# Fitting a helical minibinder to a Marinobacter DUF4087 protein

A tyrosine stands at the end of a short tyrosine-glycine-tyrosine run in a DUF4087 domain-containing protein from Marinobacter. Its ring offers a surface to pack against, and its hydroxyl offers a hydrogen bond. Around it lies a site made mostly of loops, which a 65-residue minibinder approached with its second and third helices.

Target sequence, possibly one domain of the protein: MTRFTLLLSLLLFQGCAIAKETRCGWLDNPSPGNYWLSDKDGTWIIARQGAEQAEGVELLTPQRETDFVNMNYGYGYSCACIRVEANHDTQLIEKIYKYKQLSLEQCLDDDSIKKRNIRLRSPGERN

Starting binder: MEELAKELSKDPNAMKYLWRLELALGELINYVKSKGDSEEAREIVKKAIELIMAAQALKRAIAAQ

Predicted starting complex, target first:
Amino acid sequence: MTRFTLLLSLLLFQGCAIAKETRCGWLDNPSPGNYWLSDKDGTWIIARQGAEQAEGVELLTPQRETDFVNMNYGYGYSCACIRVEANHDTQLIEKIYKYKQLSLEQCLDDDSIKKRNIRLRSPGERN
Amino acid sequence: MEELAKELSKDPNAMKYLWRLELALGELINYVKSKGDSEEAREIVKKAIELIMAAQALKRAIAAQ
Repeated sequence: MTRFTLLLSLLLFQGCAIAKETRCGWLDNPSPGNYWLSDKDGTWIIARQGAEQAEGVELLTPQRETDFVNMNYGYGYSCACIRVEANHDTQLIEKIYKYKQLSLEQCLDDDSIKKRNIRLRSPGERN
Repeated sequence: MEELAKELSKDPNAMKYLWRLELALGELINYVKSKGDSEEAREIVKKAIELIMAAQALKRAIAAQ
């Protein structure tokens, strides 16, 4: 009956490793200090004011204005892939290693993620 | 702006400082608004937004390098 102790030890060692993964979807930054990613598996929190702040969040600055929907003073959303460490129980992104801005079409044409109506977005995109 | 953005793009701390500034100004805006609506509160919020916009512009210039 020592087999239960050995199995528990193996699970603990395996649970200590956090794998990097790539997640792609709508990357939202609607206001200062608030960030999340919405993909096929739901919503992953990156940062909230006064609360969670993922390591590496500063990497998420959009590089192309034509692939960013500007809602308020440069805040809004885009399509992206990010390479991360995430807690799947809480759906929190804890660390960001890489960021790649995608075209808006890449998310608009992806049936596995939520739809956005770009025609009803901010008036006259302020860049 | 372009010369500064090029220089700052070589320093990974530049984006961290700009992120922290935006967060703090956003928190300040929410805090000031929670205390009520006054002419002085609206002026502080206006100036905070102007600084946020400047920080955003610099971040975009750095990221474009």

Every structure and effect described here came from computational modelling of the interface, and none was measured.

In the starting design, helix 2 ran from the target's Glu58 to its Gln49 and reached that tyrosine, Tyr75, through the binder's Glu22. Helix 3 lay along the target's Tyr73, Gly74 and Tyr75 and extended to Thr61 and Pro62. Each variant was made from the best design so far, called the parent, and compared with it. All mutations were in the binder.

## The end of helix 3 and the flanks of helix 2

Our model estimated that Gly26 to Ser with Arg60 to Met greatly diminished binding. Gly26 had only grazed the target's Pro32 and Gln49, while Arg60 had rested on Pro62 and hydrogen-bonded to the Gly74 backbone. Methionine cannot donate that bond, and serine may have crowded a close approach. The variant had no reliable placement on the target, so both explanations remained inferences.

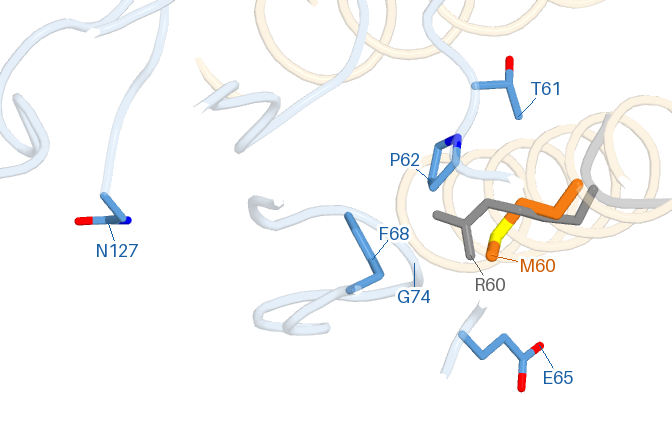
Arg60 to Met near the target's Pro62 and Gly74, with the old side chain gray, the new one orange and target residues blue. Each close-up shows one of several predicted models, with close polar atoms joined by dashes; a bond that most other predictions lack is treated as absent in the text.

Glu27 to Asp and Ala63 to Val modified the binder next, and its predicted affinity fell sharply. Glu27 had touched the target's Gln49 and bonded to the Gly50 backbone, and Ala63 had sat against Thr61. Aspartate has less reach, and branched valine needs more room. No dependable complex emerged to show which mattered.

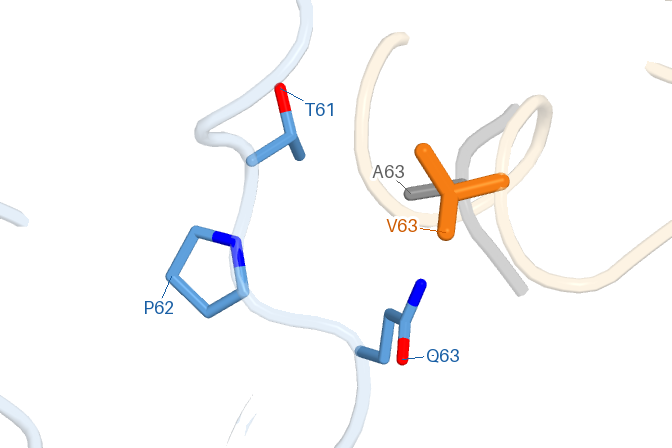
Ala63 to Val beside the target's Thr61, Pro62 and Gln63.

For Lys16 to Glu with Arg60 to Leu, the computed verdict was much worse binding, again without a trustworthy pose. Lys16 had lain against the target's Glu58, so the mutation would bring like charges together. Leucine, like methionine, could not replace the bond from Arg60 to Gly74.

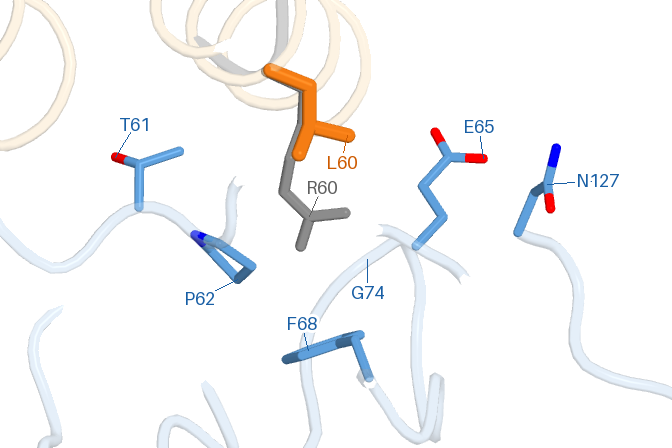
Arg60 to Leu, overlaid on the parent's pose, near the target's Pro62 and Gly74.

## The middle of helix 2 and its neighbors

In the variant with Trp19 to His and Met53 to Lys, predicted binding was stronger than in the parent. Trp19 had covered the target's Gly33, Tyr35, Ala47 and Val57 and hydrogen-bonded to Gln53. The smaller histidine kept the bond and the Val57 contact, and the binder's Leu23 now also reached Gln53. Lys53 packed on the target's Tyr73, as methionine had.

A compact polar ring may have suited this partly polar patch, although the credit could not be divided between the mutations. This variant became the parent.

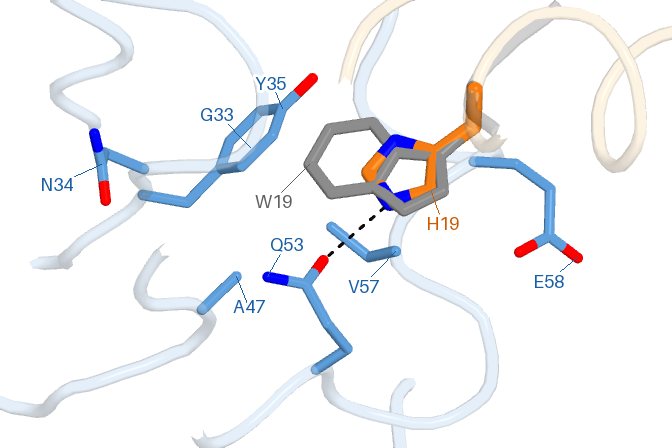
Trp19 to His among the target's Gly33, Tyr35, Gln53 and Val57.

When Leu23 to His and Gln56 to Arg were introduced, modelled binding declined steeply. His23 kept leucine's contacts with the target's Gln49 and Gln53, added Gly33 and bonded to the Gly50 backbone. Arg56 stayed on Gly74 and Tyr75, exchanging glutamine's bond to the Tyr73 backbone, seen in this parent, for bonds to Asn29 and the Gly74 backbone. These richer contacts did not explain the loss.

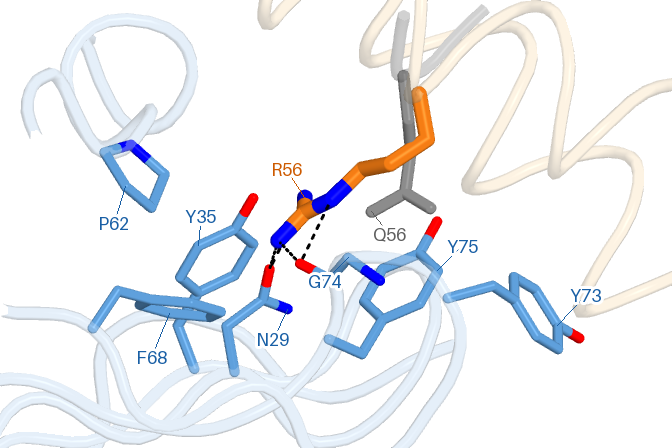
Gln56 to Arg near the target's Asn29, Tyr73, Gly74 and Tyr75.

Lys16 to Asn with Leu23 to Asp lowered predicted binding drastically and left the binder's position uncertain. Asparagine removed the positive charge beside the target's Glu58. Aspartate put a negative charge where leucine had packed on Gln49 and Gln53, which could be costly if the site shielded it from water.

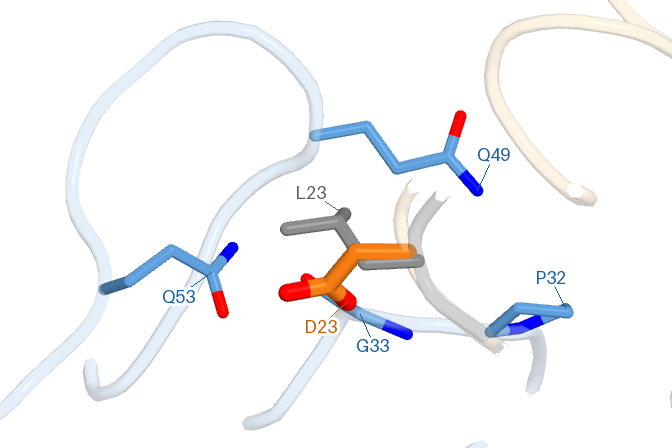
Leu23 to Asp, overlaid on the parent's pose, near the target's Gln49 and Gln53.

The model estimated that Leu23 to Phe with Gln56 to His diminished binding. Phe23 added the target's Gly33 to leucine's contacts. His56 stayed on Gly74 and Tyr75 and bonded to the backbone of Gly74 instead of Tyr73, while His19 gained a contact with Glu58. Little was visibly lost, though rings may have been awkward at either position.

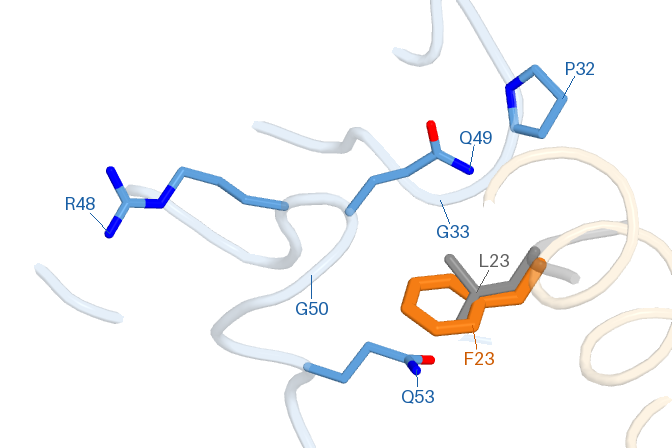
Leu23 to Phe beside the target's Gly33, Gln49 and Gln53.

With Gly26 to Ser and Ala63 to Arg, the binder's expected affinity fell a long way, and no convincing pose was found. Both mutations enlarged small residues close to the target, Gly26 by Pro32 and Gln49, and Ala63 against Thr61. Each position had now been enlarged in two poorly rated variants, suggesting limited room, but always alongside another mutation.

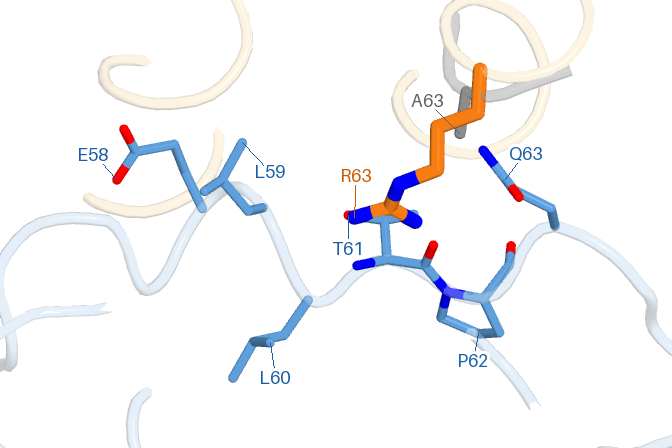
Ala63 to Arg, overlaid on the parent's pose, near the target's Thr61, Pro62 and Gln63.

## Facing Glu58, Gln49 and the tyrosine loop

For Met15 to Leu with Glu27 to Ile, the computed verdict was improved binding. Met15 had touched the target's Glu58 and Thr61 in the parent, whereas leucine kept only Glu58, which His19 now also touched. Ile27 still packed on Gln49 but gave up the bond to the Gly50 backbone.

That bond was evidently dispensable at position 27. A nonpolar side chain may have settled against Gln49 more cheaply than a charged one, which must shed water. Both mutations were carried forward.

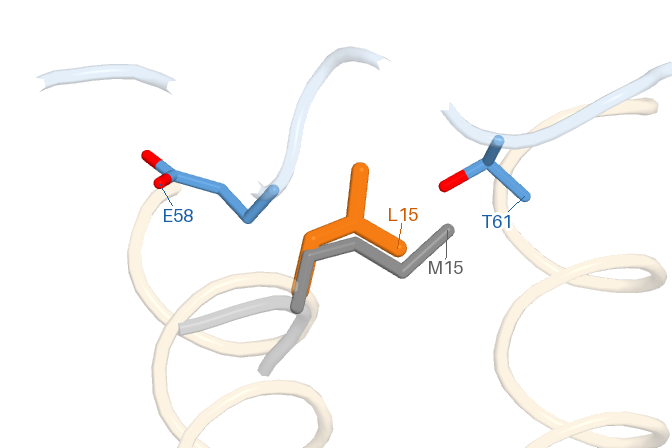
Met15 to Leu beside the target's Glu58 and Thr61.

In the variant with Ile52 to Val and Gln56 to Pro, predicted binding was about as strong as in the parent. Val52 kept the target's Tyr75 and traded Tyr73 for Pro32. Pro56 still packed on Gly74 and Tyr75 but lost the bond that glutamine made to the Gly74 backbone in this parent.

Elsewhere, the binder's Glu22 gained packing on Pro32 and Tyr75, and Arg60 on Phe68, while His19 left Glu58 and Lys59 left Thr61. Gains and losses may have cancelled, and the parent was retained.

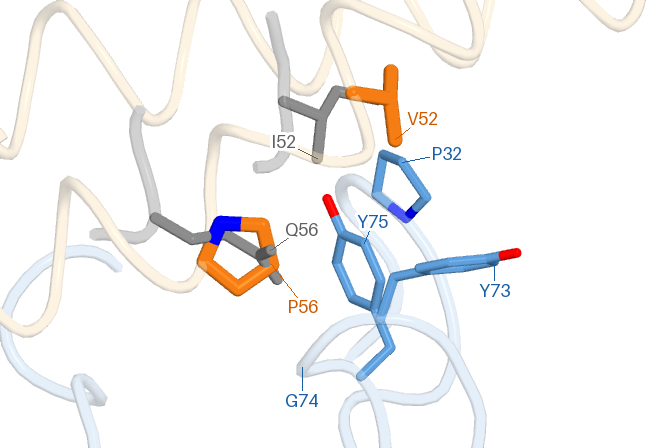
Gln56 to Pro and Ile52 to Val near the target's Pro32, Tyr73, Gly74 and Tyr75.

When Lys16 to Met and Leu23 to Phe were introduced, modelled binding declined severely, with no credible complex. Methionine offered lysine's length without its charge next to the target's Glu58, and phenylalanine added bulk by Gln49 and Gln53. Phe23 had fared less badly with Lys16 present, hinting that the charge mattered, although other residues also differed.

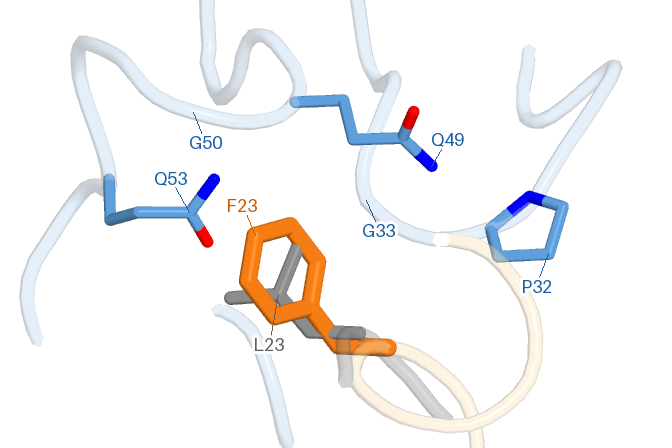
Leu23 to Phe near the target's Gly33, Gln49 and Gln53.

Ile27 to Glu with Ile44 to Val lowered predicted binding. Glu27 stayed on the target's Gln49 and restored the bond to the Gly50 backbone, and Arg60 picked up Phe68. Position 44, in helix 3, made no consistent target contact with either residue. This supported a preference for isoleucine at 27, though valine could have acted through the binder's own fold.

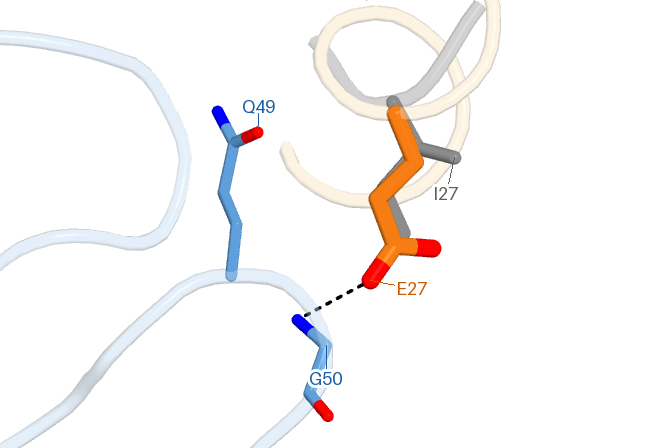
Ile27 to Glu beside the target's Gln49 and Gly50.

The model estimated that Leu23 to Asn with Gln56 to Pro boosted binding. Asn23 kept the target's Gln49, released Gln53 and hydrogen-bonded to the Gly50 backbone. Pro56 gave up glutamine's bond to Gly74 but lay against Tyr73, Gly74 and Tyr75 together. The binder's Ile27 moved from Gln49 to Gly50, His19 from Glu58 to Tyr35, Glu22 gained Pro32, and Lys59 left Thr61.

Proline often strains a helix, but its ring packs well against aromatic residues. It had been neutral alongside Val52, so the gain may have depended on Asn23 or on keeping Ile52. His23 had also bonded to Gly50 in a much poorer variant, suggesting that the bond alone was not enough. This variant became the parent.

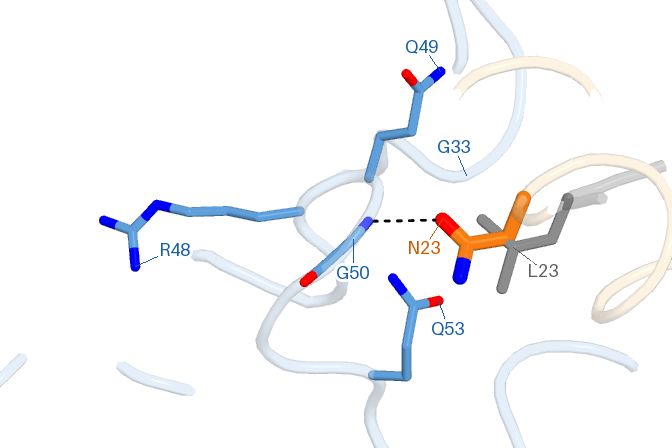
Leu23 to Asn near the target's Gln49, Gly50 and Gln53.

## Around Tyr35, Tyr73 and Tyr75

Ile27 to Arg and Pro56 to Arg modified the new parent, and its predicted affinity fell sharply as the pose shifted. Position 27 moved from the target's Gly50 to Pro32. Arg56 left both tyrosines, touching Thr61 and Gly74 and bonding to the Gly74 backbone.

The binder's Ile29 and Ile49 reached Tyr73, and His19 touched Glu58. However, His19 lost its bond to Gln53, and Glu22 lost both Pro32 and its bond to Tyr75. The long arginines may have pushed the helices out of register.

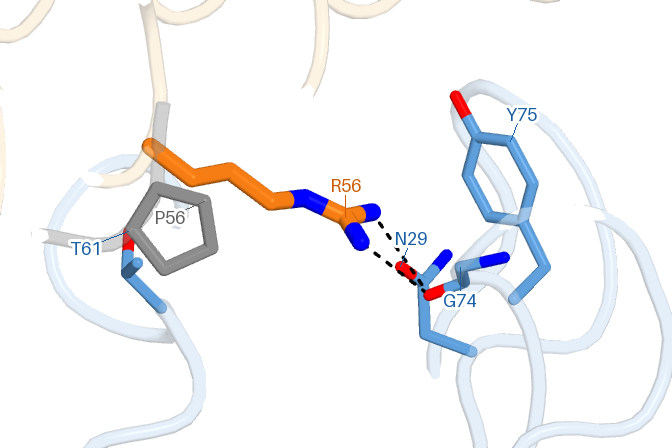
Pro56 to Arg, with the parent overlaid on the new pose, near the target's Thr61, Gly74 and Tyr75.

For Ile52 to Lys with Ala55 to Gly, the computed verdict was far worse binding, with no well-defined pose. Ile52 had packed on the target's Pro32 and Tyr75 and bonded to Tyr75 through its backbone, while Ala55 had only brushed that tyrosine. Lysine would put a charge between the rings, and glycine could loosen the helix just before Pro56.

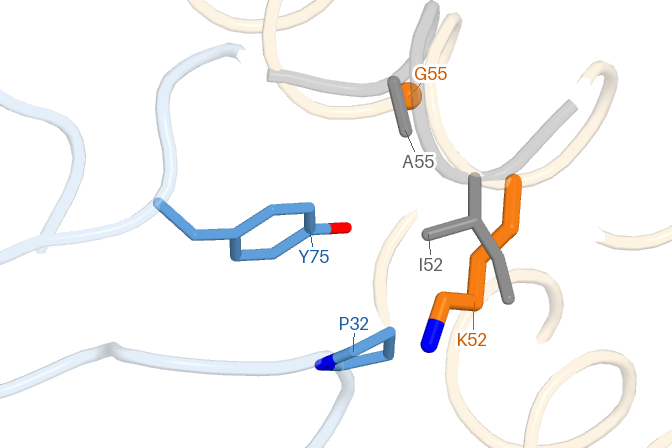
Ile52 to Lys and Ala55 to Gly, overlaid on the parent's pose, near the target's Pro32 and Tyr75.

In the variant with Lys16 to Phe and Arg60 to Ala, predicted binding was much weaker than in the parent, and the binder could not be placed reliably. Phenylalanine removed the charge beside the target's Glu58. Alanine was too short to match arginine's packing on Pro62 and Gly74 and could not supply its bond to the Gly74 backbone.

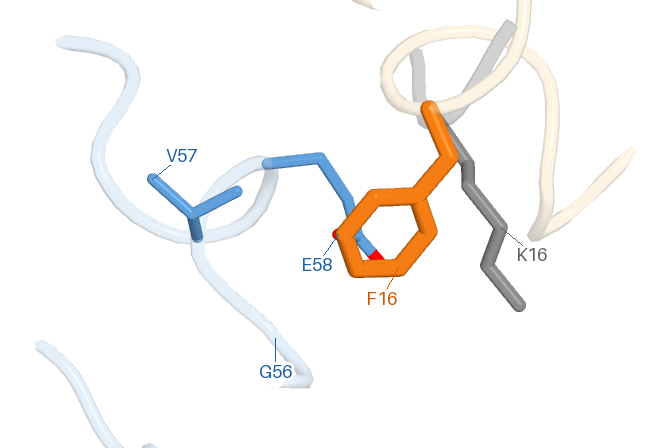
Lys16 to Phe, overlaid on the parent's pose, beside the target's Val57 and Glu58.

When His19 to Phe and Ile27 to Glu were introduced, modelled binding declined steeply. Phe19 kept the target's Tyr35 and Val57 and added Gly33, but only packed on Gln53, where histidine had hydrogen-bonded. Glu27 kept Gly50, touched Gln49 and bonded to it through its own backbone.

Arg60 gained Phe68, and the Ala63 backbone bonded to the target's Gln63. Against that, Glu22 left Pro32, Asn23 lost its bond to Gly50, and the Ile52 backbone lost its bond to Tyr75. Losing these polar anchors probably outweighed the new contacts.

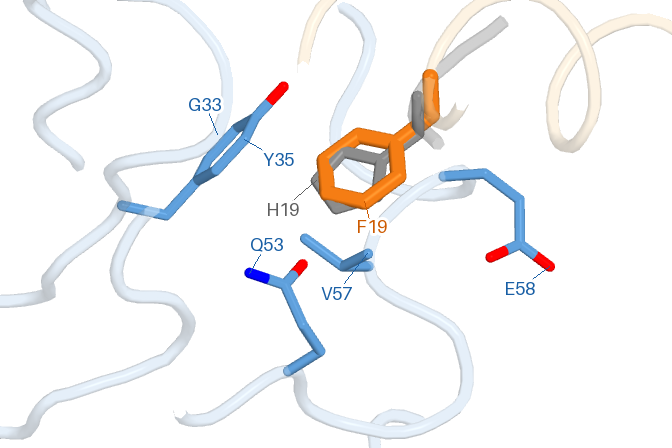
His19 to Phe among the target's Gly33, Tyr35, Gln53 and Val57.

Lys53 to Gly with Lys59 to Leu greatly lowered predicted binding and gave no dependable complex. Glycine removed the side chain that had lain on the target's Tyr73 and may have weakened helix 3. Leucine could not make the hydrogen bond that Lys59 had formed with Tyr35.

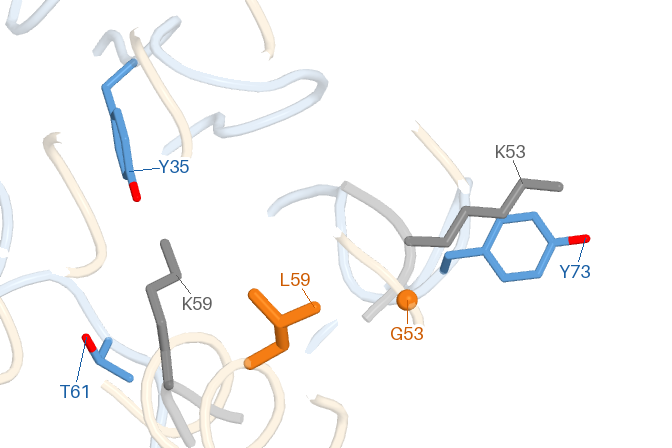
Lys59 to Leu and Lys53 to Gly, overlaid on the parent's pose, near the target's Tyr35 and Tyr73.

## What this target wants

The best design overall was the variant that introduced Asn23 and Pro56, and it also inherited Leu15, His19, Ile27 and Lys53. It was predicted to bind far better than the starting design, with a confidently modelled interface.

Final binder: MEELAKELSKDPNALKYLHRLENALGILINYVKSKGDSEEAREIVKKAIELIKAAPALKRAIAAQ

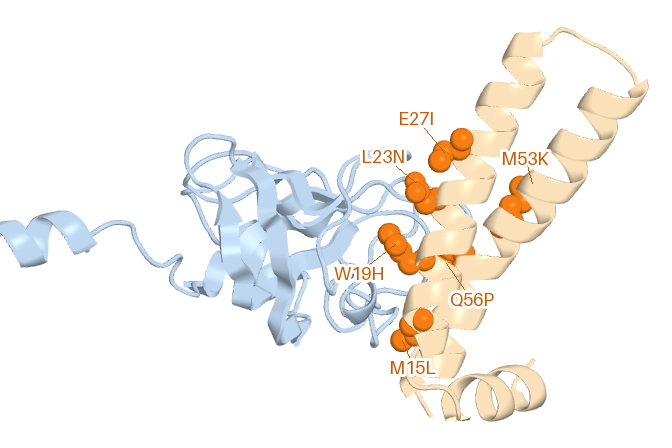
The final complex, with the target pale blue, the binder pale orange and side chains that differ from the start as orange spheres.

Because mutations came in pairs, the preferences at single positions remained inferences. On helix 2, the predictions favored leucine at 15 and a positive lysine at 16 against the target's Glu58, and a compact, hydrogen-bonding histidine at 19 for Gln53. They favored a small neutral amide at 23 for the Gly50 backbone, with nonpolar isoleucine at 27 beside it. The binder's Glu22 and Asn30 bonded to Tyr75 and Gln49 but were never varied.

On helix 3, the predictions favored a branched nonpolar residue at 52 against the target's Pro32 and Tyr75, lysine at 53 along Tyr73, and compact proline at 56 on the tyrosine loop. They also favored long hydrogen-bond donors, with Lys59 reaching Tyr35 and Arg60 reaching the Gly74 backbone.

The predictions disfavored replacing Lys16 or Arg60, enlarging Gly26 or Ala63, and adding glycine to helix 3. They also disfavored phenylalanine at 19, a ring or negative charge at 23, a charge at 27 or 52, and arginine at 56. Overall, they favored compact side chains near the target's loops and well-placed polar anchors over simply making more contacts.